# Reviewing a minibinder against the basic face of an ASCH domain

## The surface to be covered

The patch this binder covers is strongly basic. Strands lined with arginine and lysine run across it, broken by a small greasy area of leucine, isoleucine and methionine, and a lysine-rich loop and a few tyrosines sit at its edge. It belongs to the ASCH domain-containing protein from Parcubacteria group. Nothing described here was ever made or tested in a laboratory: structures and binding effects alike are computed predictions.

Target sequence: MKTWILRIRAENRIIFNQIKSGRKKVETRAFGFTKTGKNFRSVQKGDTLLFMCSRARLRKKVKKIKKFRTIDVFFEKVNQKLVWPHLERRTLSEIKKQYYAYPGYKERIWKHGLVAFWI

Starting design, a 69-residue minibinder: SVIPFTPNDRAAITRIVARAAGEDLTDEQAMRRVRRGLRRMSAAEFDELLFEAVRAVWDAGLDDDDGAQ

This is the structural model for those sequences.
């Protein structure tokens, strides 16, 4: 069993709180290697995710993990409320704009896809 | 709320920080560094050092593992 450190930016504290409450059932990341060498290919069911948002910390176990080739395929199969229970439904264009705002996400998702963690 | 780091948390953070500085540590190597740090200072002091180190990595843009919004 491994522990994986997952950052949540301070401006996204509401997402951290949705994880803490258990309302957010699915967390996503761009697949592949991060700059610090995290290899999401190695994450397994039962591993611990340590979410860090500023000084706040939260542990969740991975219940299920699935890889998706594209953002489009992911949201065709998974209700976006499982990812963002606090938001009204958004279009794929709006969702992609947010994903691609993260440094390196557009290229990594293009090359390797999206990984989803059920928590 | 703030919870203490576990030994596995410390090792994982140590590997992130080391990788940002160009070192690719194994789990065993990271744990060895953690044990060394805990001999030199309290767990609370060490955890603060680790938090400040990983925050510096993130603030400098040396890690591209941001949470989805």
């Amino acid at each position: 069993m491994k522990t994986w450190i997952l950052r949540i930016r301070a401006e996204n504290r509401i997402i951290f709180n949705q994880i803490k409450s258990g309302r957010k059932k699915v967390e996503t990341r761009a697949f592949g290697f991060t700059k610090t060498g995290k290899n999401f290919r190695s994450v397994q069911k039962g591993d611990t995710l340590l979410f860090m948002c500023s000084r706040a910390r939260l542990r969740k176990k991975v219940k299920k993990i699935k890889k998706f080739r594209t953002i489009d395929v992911f949201f065709e199969k998974v209700n976006q409320k499982l990812v963002w229970p606090h938001l009204e439904r958004r279009t794929l264009s709006e969702i992609k704009k947010q994903y691609y705002a993260y440094p390196g996400y557009k290229e990594r998702i293009w090359k390797h896809g999206l990984v989803a963690f059920w928590i | 709320s703030v919870i203490p780091f576990t030994p596995n948390d410390r090792a994982a953070i140590t590997r992130i920080v080391a990788r940002a500085a160009g070192e690719d540590l194994t789990d065993e190597q990271a744990m060895r560094r953690v044990r060394r740090g805990l001999r030199r200072m309290s767990a609370a002091e060490f955890d603060e050092l680790l938090f400040e180190a990983v925050r510096a990595v993130w603030d400098a843009g040396l890690d591209d593992d941001d949470g989805a919004q």

The starting design meets this surface with four elements. Its N-terminal loop lays Phe5 on target Leu50, Met52 and Arg57. Helix 1 sets Ile13 and Ile16 against target Ile5, while Asp9 forms a salt bridge with target Arg59. Helix 3 contributes Phe51 and Trp58, plus two glutamates facing target Arg55. A C-terminal run of aspartates reaches the target's lysines and arginines. Each round below was compared with the working design, meaning the best one so far.

## Helix 3 and the N-terminal loop

The first round made the substitution Phe46→Leu in helix 3. Predicted binding was reduced, and the starting design remained the working design. Neither Phe46 nor Leu46 had a steady contact with the target, so any effect was indirect. Elsewhere, binder Asn8, Asp9 and Ala12 gained contacts with target Met1 and Thr3, while binder Val2 and Ile3 lost packing on target Arg55, Arg57 and Arg59. That mixed exchange does not clearly explain the result.

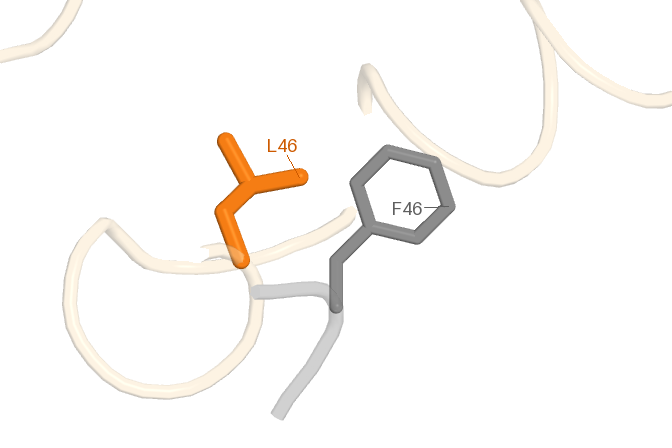
Close-up of Phe46→Leu, with the old side chain in gray and the new one in orange; no target residue (blue) is close enough to be drawn. Each close-up shows one of several predicted models, with close polar atoms joined by dashes; the text follows the consensus of the predictions, so the two can differ.

Next came Phe5→Tyr in the N-terminal loop. It was a far poorer predicted binder, and the working design did not change. Phe5 had packed on target Leu50, Met52 and Arg57; with Tyr5 the model no longer settled on a dependable placement, so no new contacts can be read. Tyrosine keeps the ring but adds a polar hydroxyl, which may fit poorly in a spot matched to phenylalanine's size and greasiness.

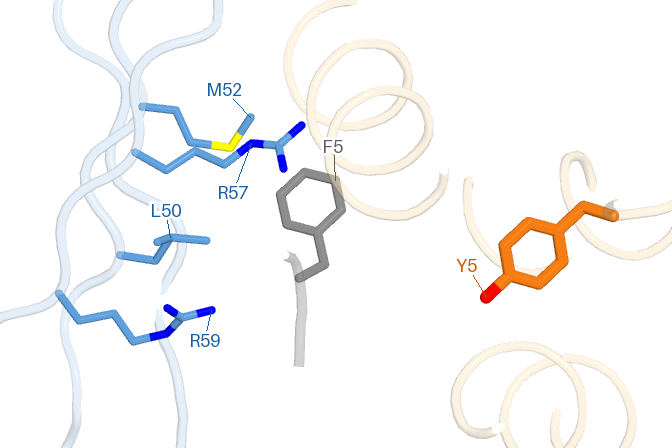
Close-up of Phe5→Tyr, laid onto the earlier design's pose, with target Leu50, Met52, Arg57 and Arg59.

The third round turned to helix 3 with Glu52→Arg. Predicted binding was improved, and this version became the working design. The local change looks unfavorable: Glu52 had formed a salt bridge with target Arg55, whereas Arg52 places a like charge near it. Binder Glu48 still paired with that arginine, however, and the backbone of binder Gln69 gained hydrogen bonds to target Lys24, Glu27 and Thr28. Those distant gains may have outweighed the lost pairing, but the contacts do not prove it.

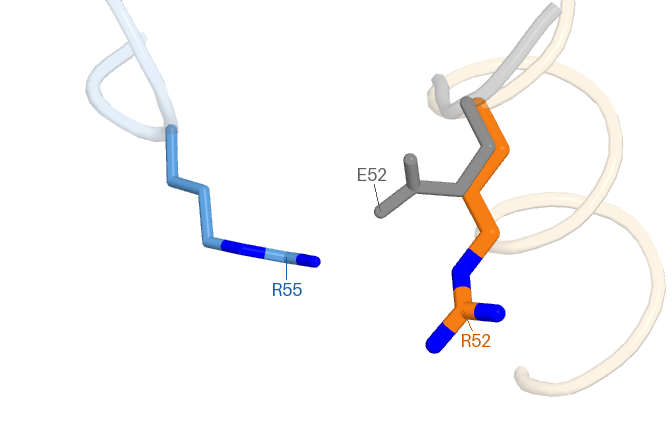
Close-up of Glu52→Arg, with target Arg55.

## The loops at either end

Two substitutions were then made together, Pro4→Ala in the N-terminal loop and Asp9→Asn at the start of helix 1. The pair was predicted to be severely damaging, and the working design stood. Pro4 had made a backbone hydrogen bond to target Arg59. Asp9 had packed on target Leu50 and formed a salt bridge with the same arginine. The variant had no reliable modelled placement. Asparagine is close to aspartate in size but carries no charge, so losing the salt bridge is a plausible factor; this round alone cannot divide the blame between the two changes.

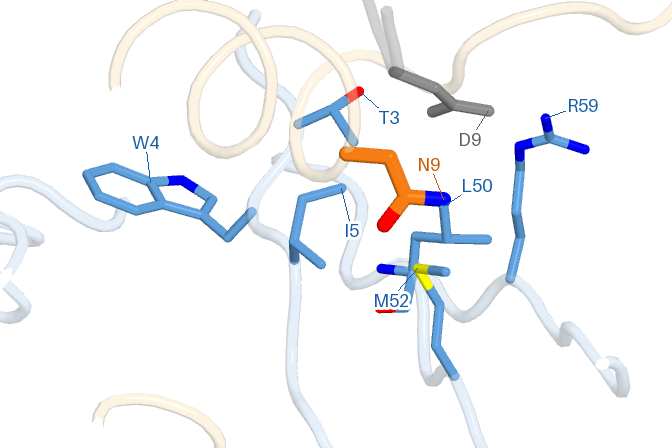
Close-up of Asp9→Asn, laid onto the earlier design's pose, with target Thr3, Trp4, Ile5, Leu50, Met52 and Arg59.

Another pair followed: Phe5→Ile in the N-terminal loop and Asp65→Val in the C-terminal tail. Predicted affinity was much lower, so the pair was not carried forward. Phe5 held the greasy contacts already described. Asp65 had formed salt bridges with target Arg29 and Lys38, made a backbone hydrogen bond to Arg29, and packed on Thr34 and Phe40. No trustworthy interface was predicted for the variant. Isoleucine is smaller than phenylalanine and lacks its ring, and valine cannot pair with a basic residue. Either loss could have contributed, and the round does not separate them.

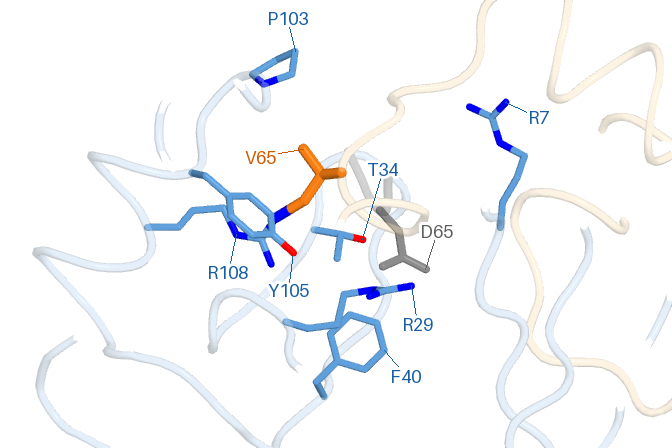
Close-up of Asp65→Val, with target Arg7, Arg29, Thr34, Phe40, Pro103, Tyr105 and Arg108.

## The middle of helix 3

Ala53→Glu and Val54→Leu were introduced together in the next round. Predicted binding was essentially unchanged, and the working design was kept. Residue 53 had no steady target contact before or after. Val54 had only grazed target Met52, and Leu54 packed on it more fully. Against that, binder Trp58 lost its packing on target Ile5, Asp63 lost a hydrogen bond to Thr36, and Gln69 lost one to Gln98. The gain and the losses may roughly have balanced.

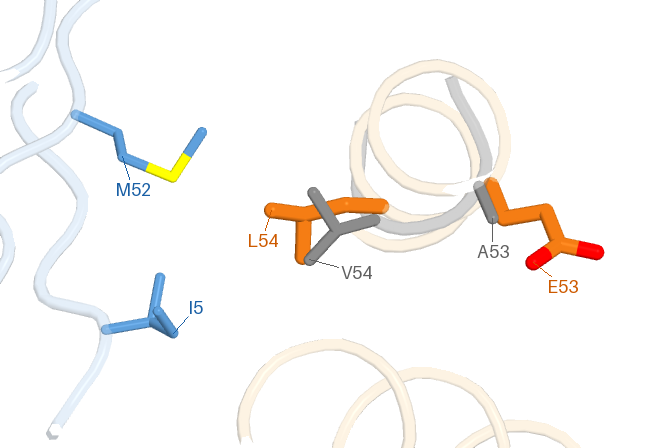
Close-up of Ala53→Glu and Val54→Leu, with target Ile5 and Met52.

Val54→Leu was also modelled by itself. It was predicted to be tolerated, with no meaningful gain, so the working design again stayed put. Leu54 made the same fuller contact with target Met52, and Trp58 again lost its packing on Ile5. A slightly larger greasy side chain seems to trade one apolar contact for another here.

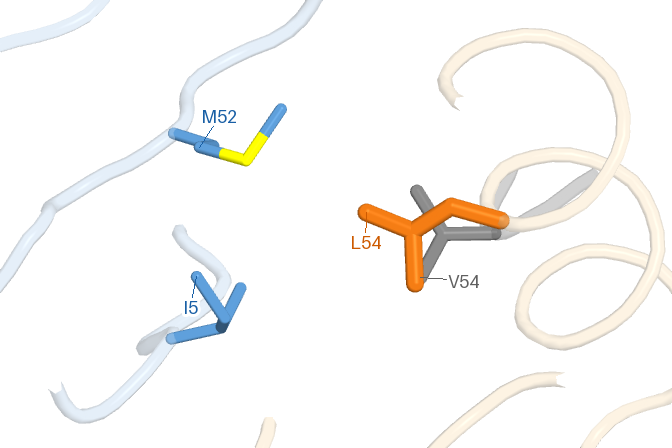
Close-up of Val54→Leu alone, with target Ile5 and Met52.

## Helices 1 and 3 side by side

On helix 1, the following round tested Arg19→Ser. This was a much poorer predicted binder, and Arg19 was retained. Arg19 had packed on target Thr36, in the lysine-rich loop. With Ser19 the pose was too uncertain to interpret. Serine is far shorter than arginine, so it probably cannot cover the same ground.

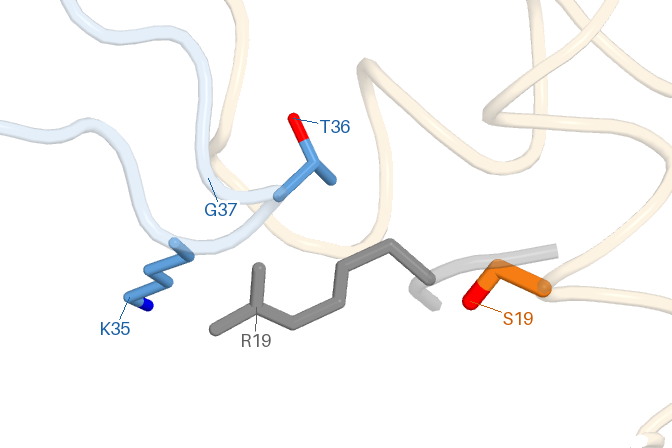
Close-up of Arg19→Ser, laid onto the earlier design's pose, with target Lys35, Thr36 and Gly37.

Helix 3 was next, with Phe51→Leu. Predicted binding was far weaker, and the substitution was dropped. Phe51 had packed on target Met52, Ser54 and Arg55, but the model offered no dependable arrangement for Leu51. Leucine is also greasy, so the likelier loss is the breadth of the aromatic ring.

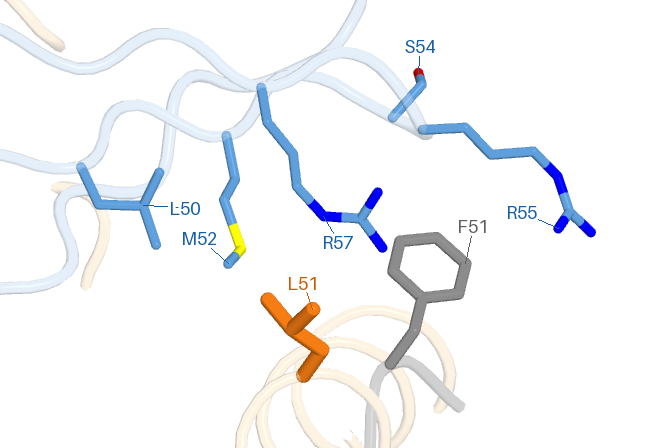
Close-up of Phe51→Leu, with target Leu50, Met52, Ser54, Arg55 and Arg57.

Position 9 was then changed on its own, as Asp9→Ser. The substitution was predicted to be highly damaging, leaving the working design as it was. Asp9 had packed on target Leu50 and formed a salt bridge with Arg59, and the variant's placement could not be trusted. Serine is polar but uncharged and cannot replace that salt bridge, which is a likely reason for the drop.

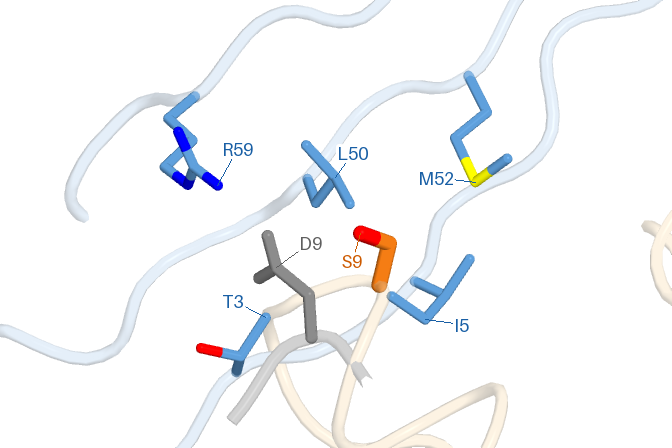
Close-up of Asp9→Ser, laid onto the earlier design's pose, with target Thr3, Ile5, Leu50, Met52 and Arg59.

The next substitution, Ala43→Ser, lies in helix 3. Predicted affinity was much lower, and Ala43 stayed. Ala43 had no steady contact with the target, and the variant's pose was unreliable. The interface therefore offers no explanation for so large an effect from so small a change.

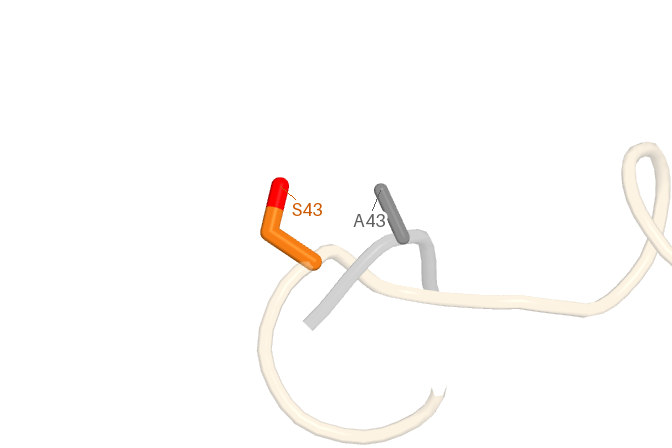
Close-up of Ala43→Ser, laid onto the earlier design's pose; no target residue is close enough to be drawn.

## Helix 1 and the loop leading into it

Asn8→Leu opened a run of changes around the start of helix 1. It was a far poorer predicted binder and was not kept. Asn8 had only brushed target Met1 and Thr3, and Leu8 came without a dependable pose. Swapping a polar side chain for a greasy one may suit this position badly, though the light original contacts make that a tentative reading.

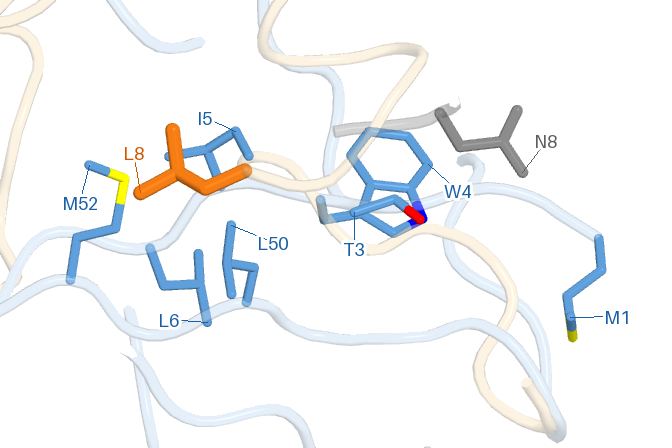
Close-up of Asn8→Leu, laid onto the earlier design's pose, with target Met1, Thr3, Trp4, Ile5, Leu6, Leu50 and Met52.

Asn8→Asp and Arg10→Met were then made together. The pair was predicted to be advantageous and became the new working design. Asp8 still touched target Thr3 only lightly, and residue 10 had no steady contact before or after. The visible gain was elsewhere: binder Asp47 formed a salt bridge with target Arg57. Both changes make the binder more negative overall, which could favor a basic surface, but the credit cannot be assigned to either one.

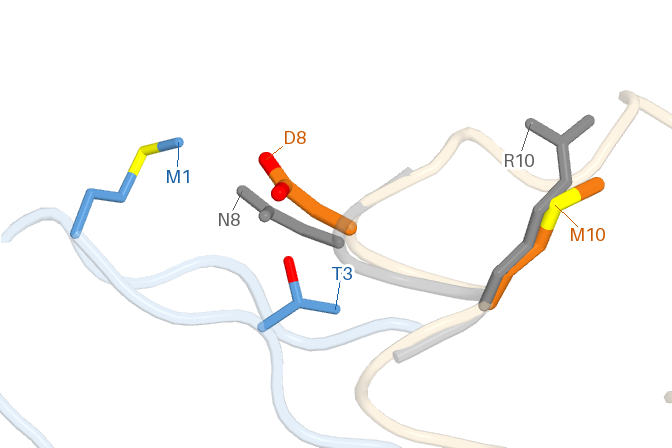
Close-up of Asn8→Asp and Arg10→Met, with target Met1 and Thr3.

Further along helix 1, Ile13→Trp was tried. Predicted binding was much reduced, and Ile13 was kept. Ile13 had packed on target Ile5; Trp13 packed on both Ile5 and Met52. In exchange, binder Trp58 lost its contact with Ile5, and Asp63 lost its salt bridge with Lys38. The larger side chain probably crowded contacts that were already working.

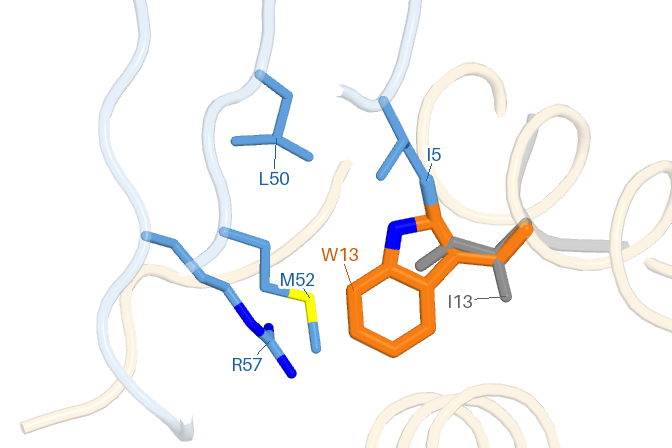
Close-up of Ile13→Trp, with target Ile5, Leu50, Met52 and Arg57.

Pro4→Ile returned to the N-terminal loop. It was predicted to weaken binding greatly, so Pro4 remained. The backbone hydrogen bond from Pro4 to target Arg59 disappeared, leaving Ile4 with only light touches on Arg57 and Arg59. Extra greasy bulk apparently did not make up for that bond.

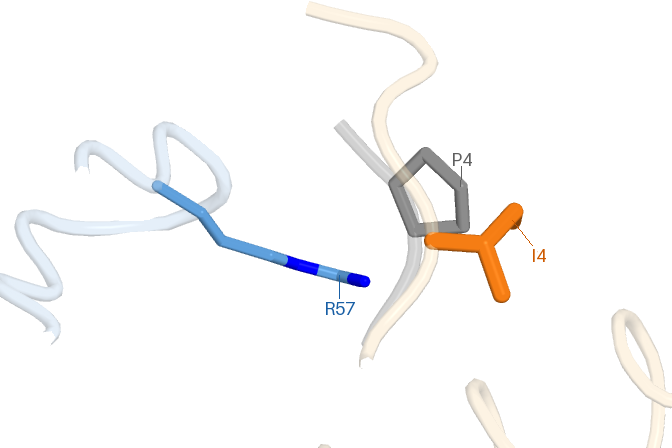
Close-up of Pro4→Ile, with target Arg57.

The last round made Ala12→Trp in helix 1. The result was a far poorer predicted binder, and the working design was left intact. Ala12 had packed on target Thr3 and Ile5. Trp12 instead packed on Trp4, and its side chain hydrogen-bonded to the backbone of Thr3. Binder Gln69 gained a backbone hydrogen bond to Tyr102, but Ile16 lost its packing on Ile5 and Asp63 its salt bridge with Lys38. A side chain this large was probably too bulky for the space alanine had filled.

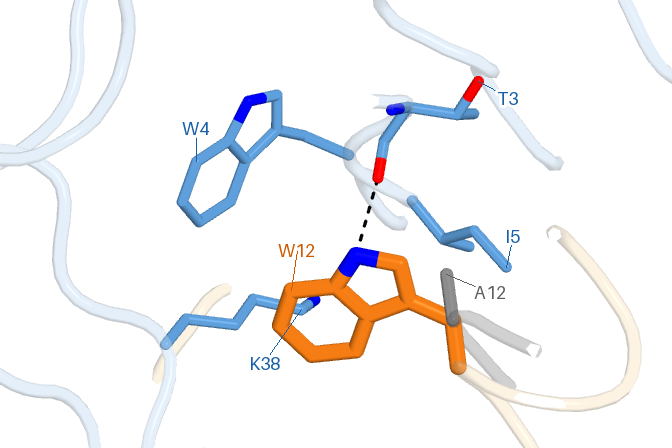
Close-up of Ala12→Trp, with target Thr3, Trp4, Ile5 and Lys38.

## The design that stood at the end

The best design carries Glu52→Arg, Asn8→Asp and Arg10→Met. Its predicted binding is much stronger than that of the starting design.

Final design: SVIPFTPDDMAAITRIVARAAGEDLTDEQAMRRVRRGLRRMSAAEFDELLFRAVRAVWDAGLDDDDGAQ

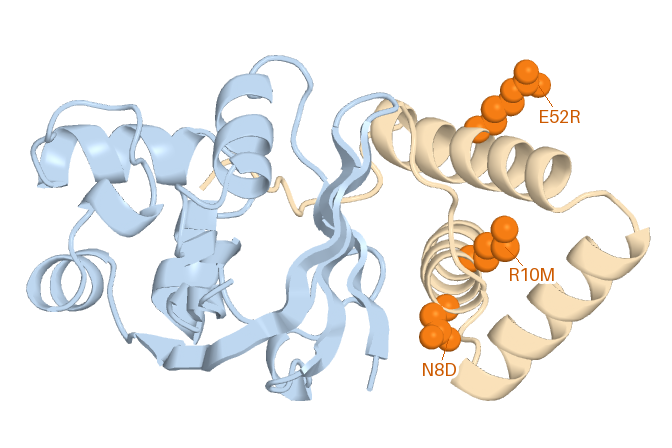
The whole final complex, with the target in pale blue, the binder in pale orange, and the side chains that differ from the start shown as orange spheres.

## What this target wants from a binder

The predictions favor a greasy core surrounded by acidic residues. Phe5 and Phe51 should stay phenylalanine: Tyr5 and Leu51 each cost heavily, and Ile5 fared no better, although it was tested alongside a change at Asp65. Ile13 and Ala12 fit their places beside target Ile5, and tryptophan at either position disrupted neighboring contacts. Position 54 is more forgiving, accepting valine or leucine.

Asp9 needs its negative charge to pair with target Arg59. Serine failed there alone, and asparagine failed in a pair. Pro4 is best kept for its backbone hydrogen bond to the same arginine, and Arg19 for its reach over Thr36. The aspartates at 63 to 66 match the target's lysines and arginines well, but only Asp65 was changed, and never alone, so their individual worth is inferred.

Charge matching is not a complete guide, since arginine at position 52 was favored despite facing target Arg55. At position 8 the predictions favor a polar or acidic residue over leucine, with the benefit of Asp8 still tied to Met10. Finally, avoid treating residues that do not touch the target as free to change: Ala43 and Phe46 both proved sensitive, for reasons the contacts do not reveal.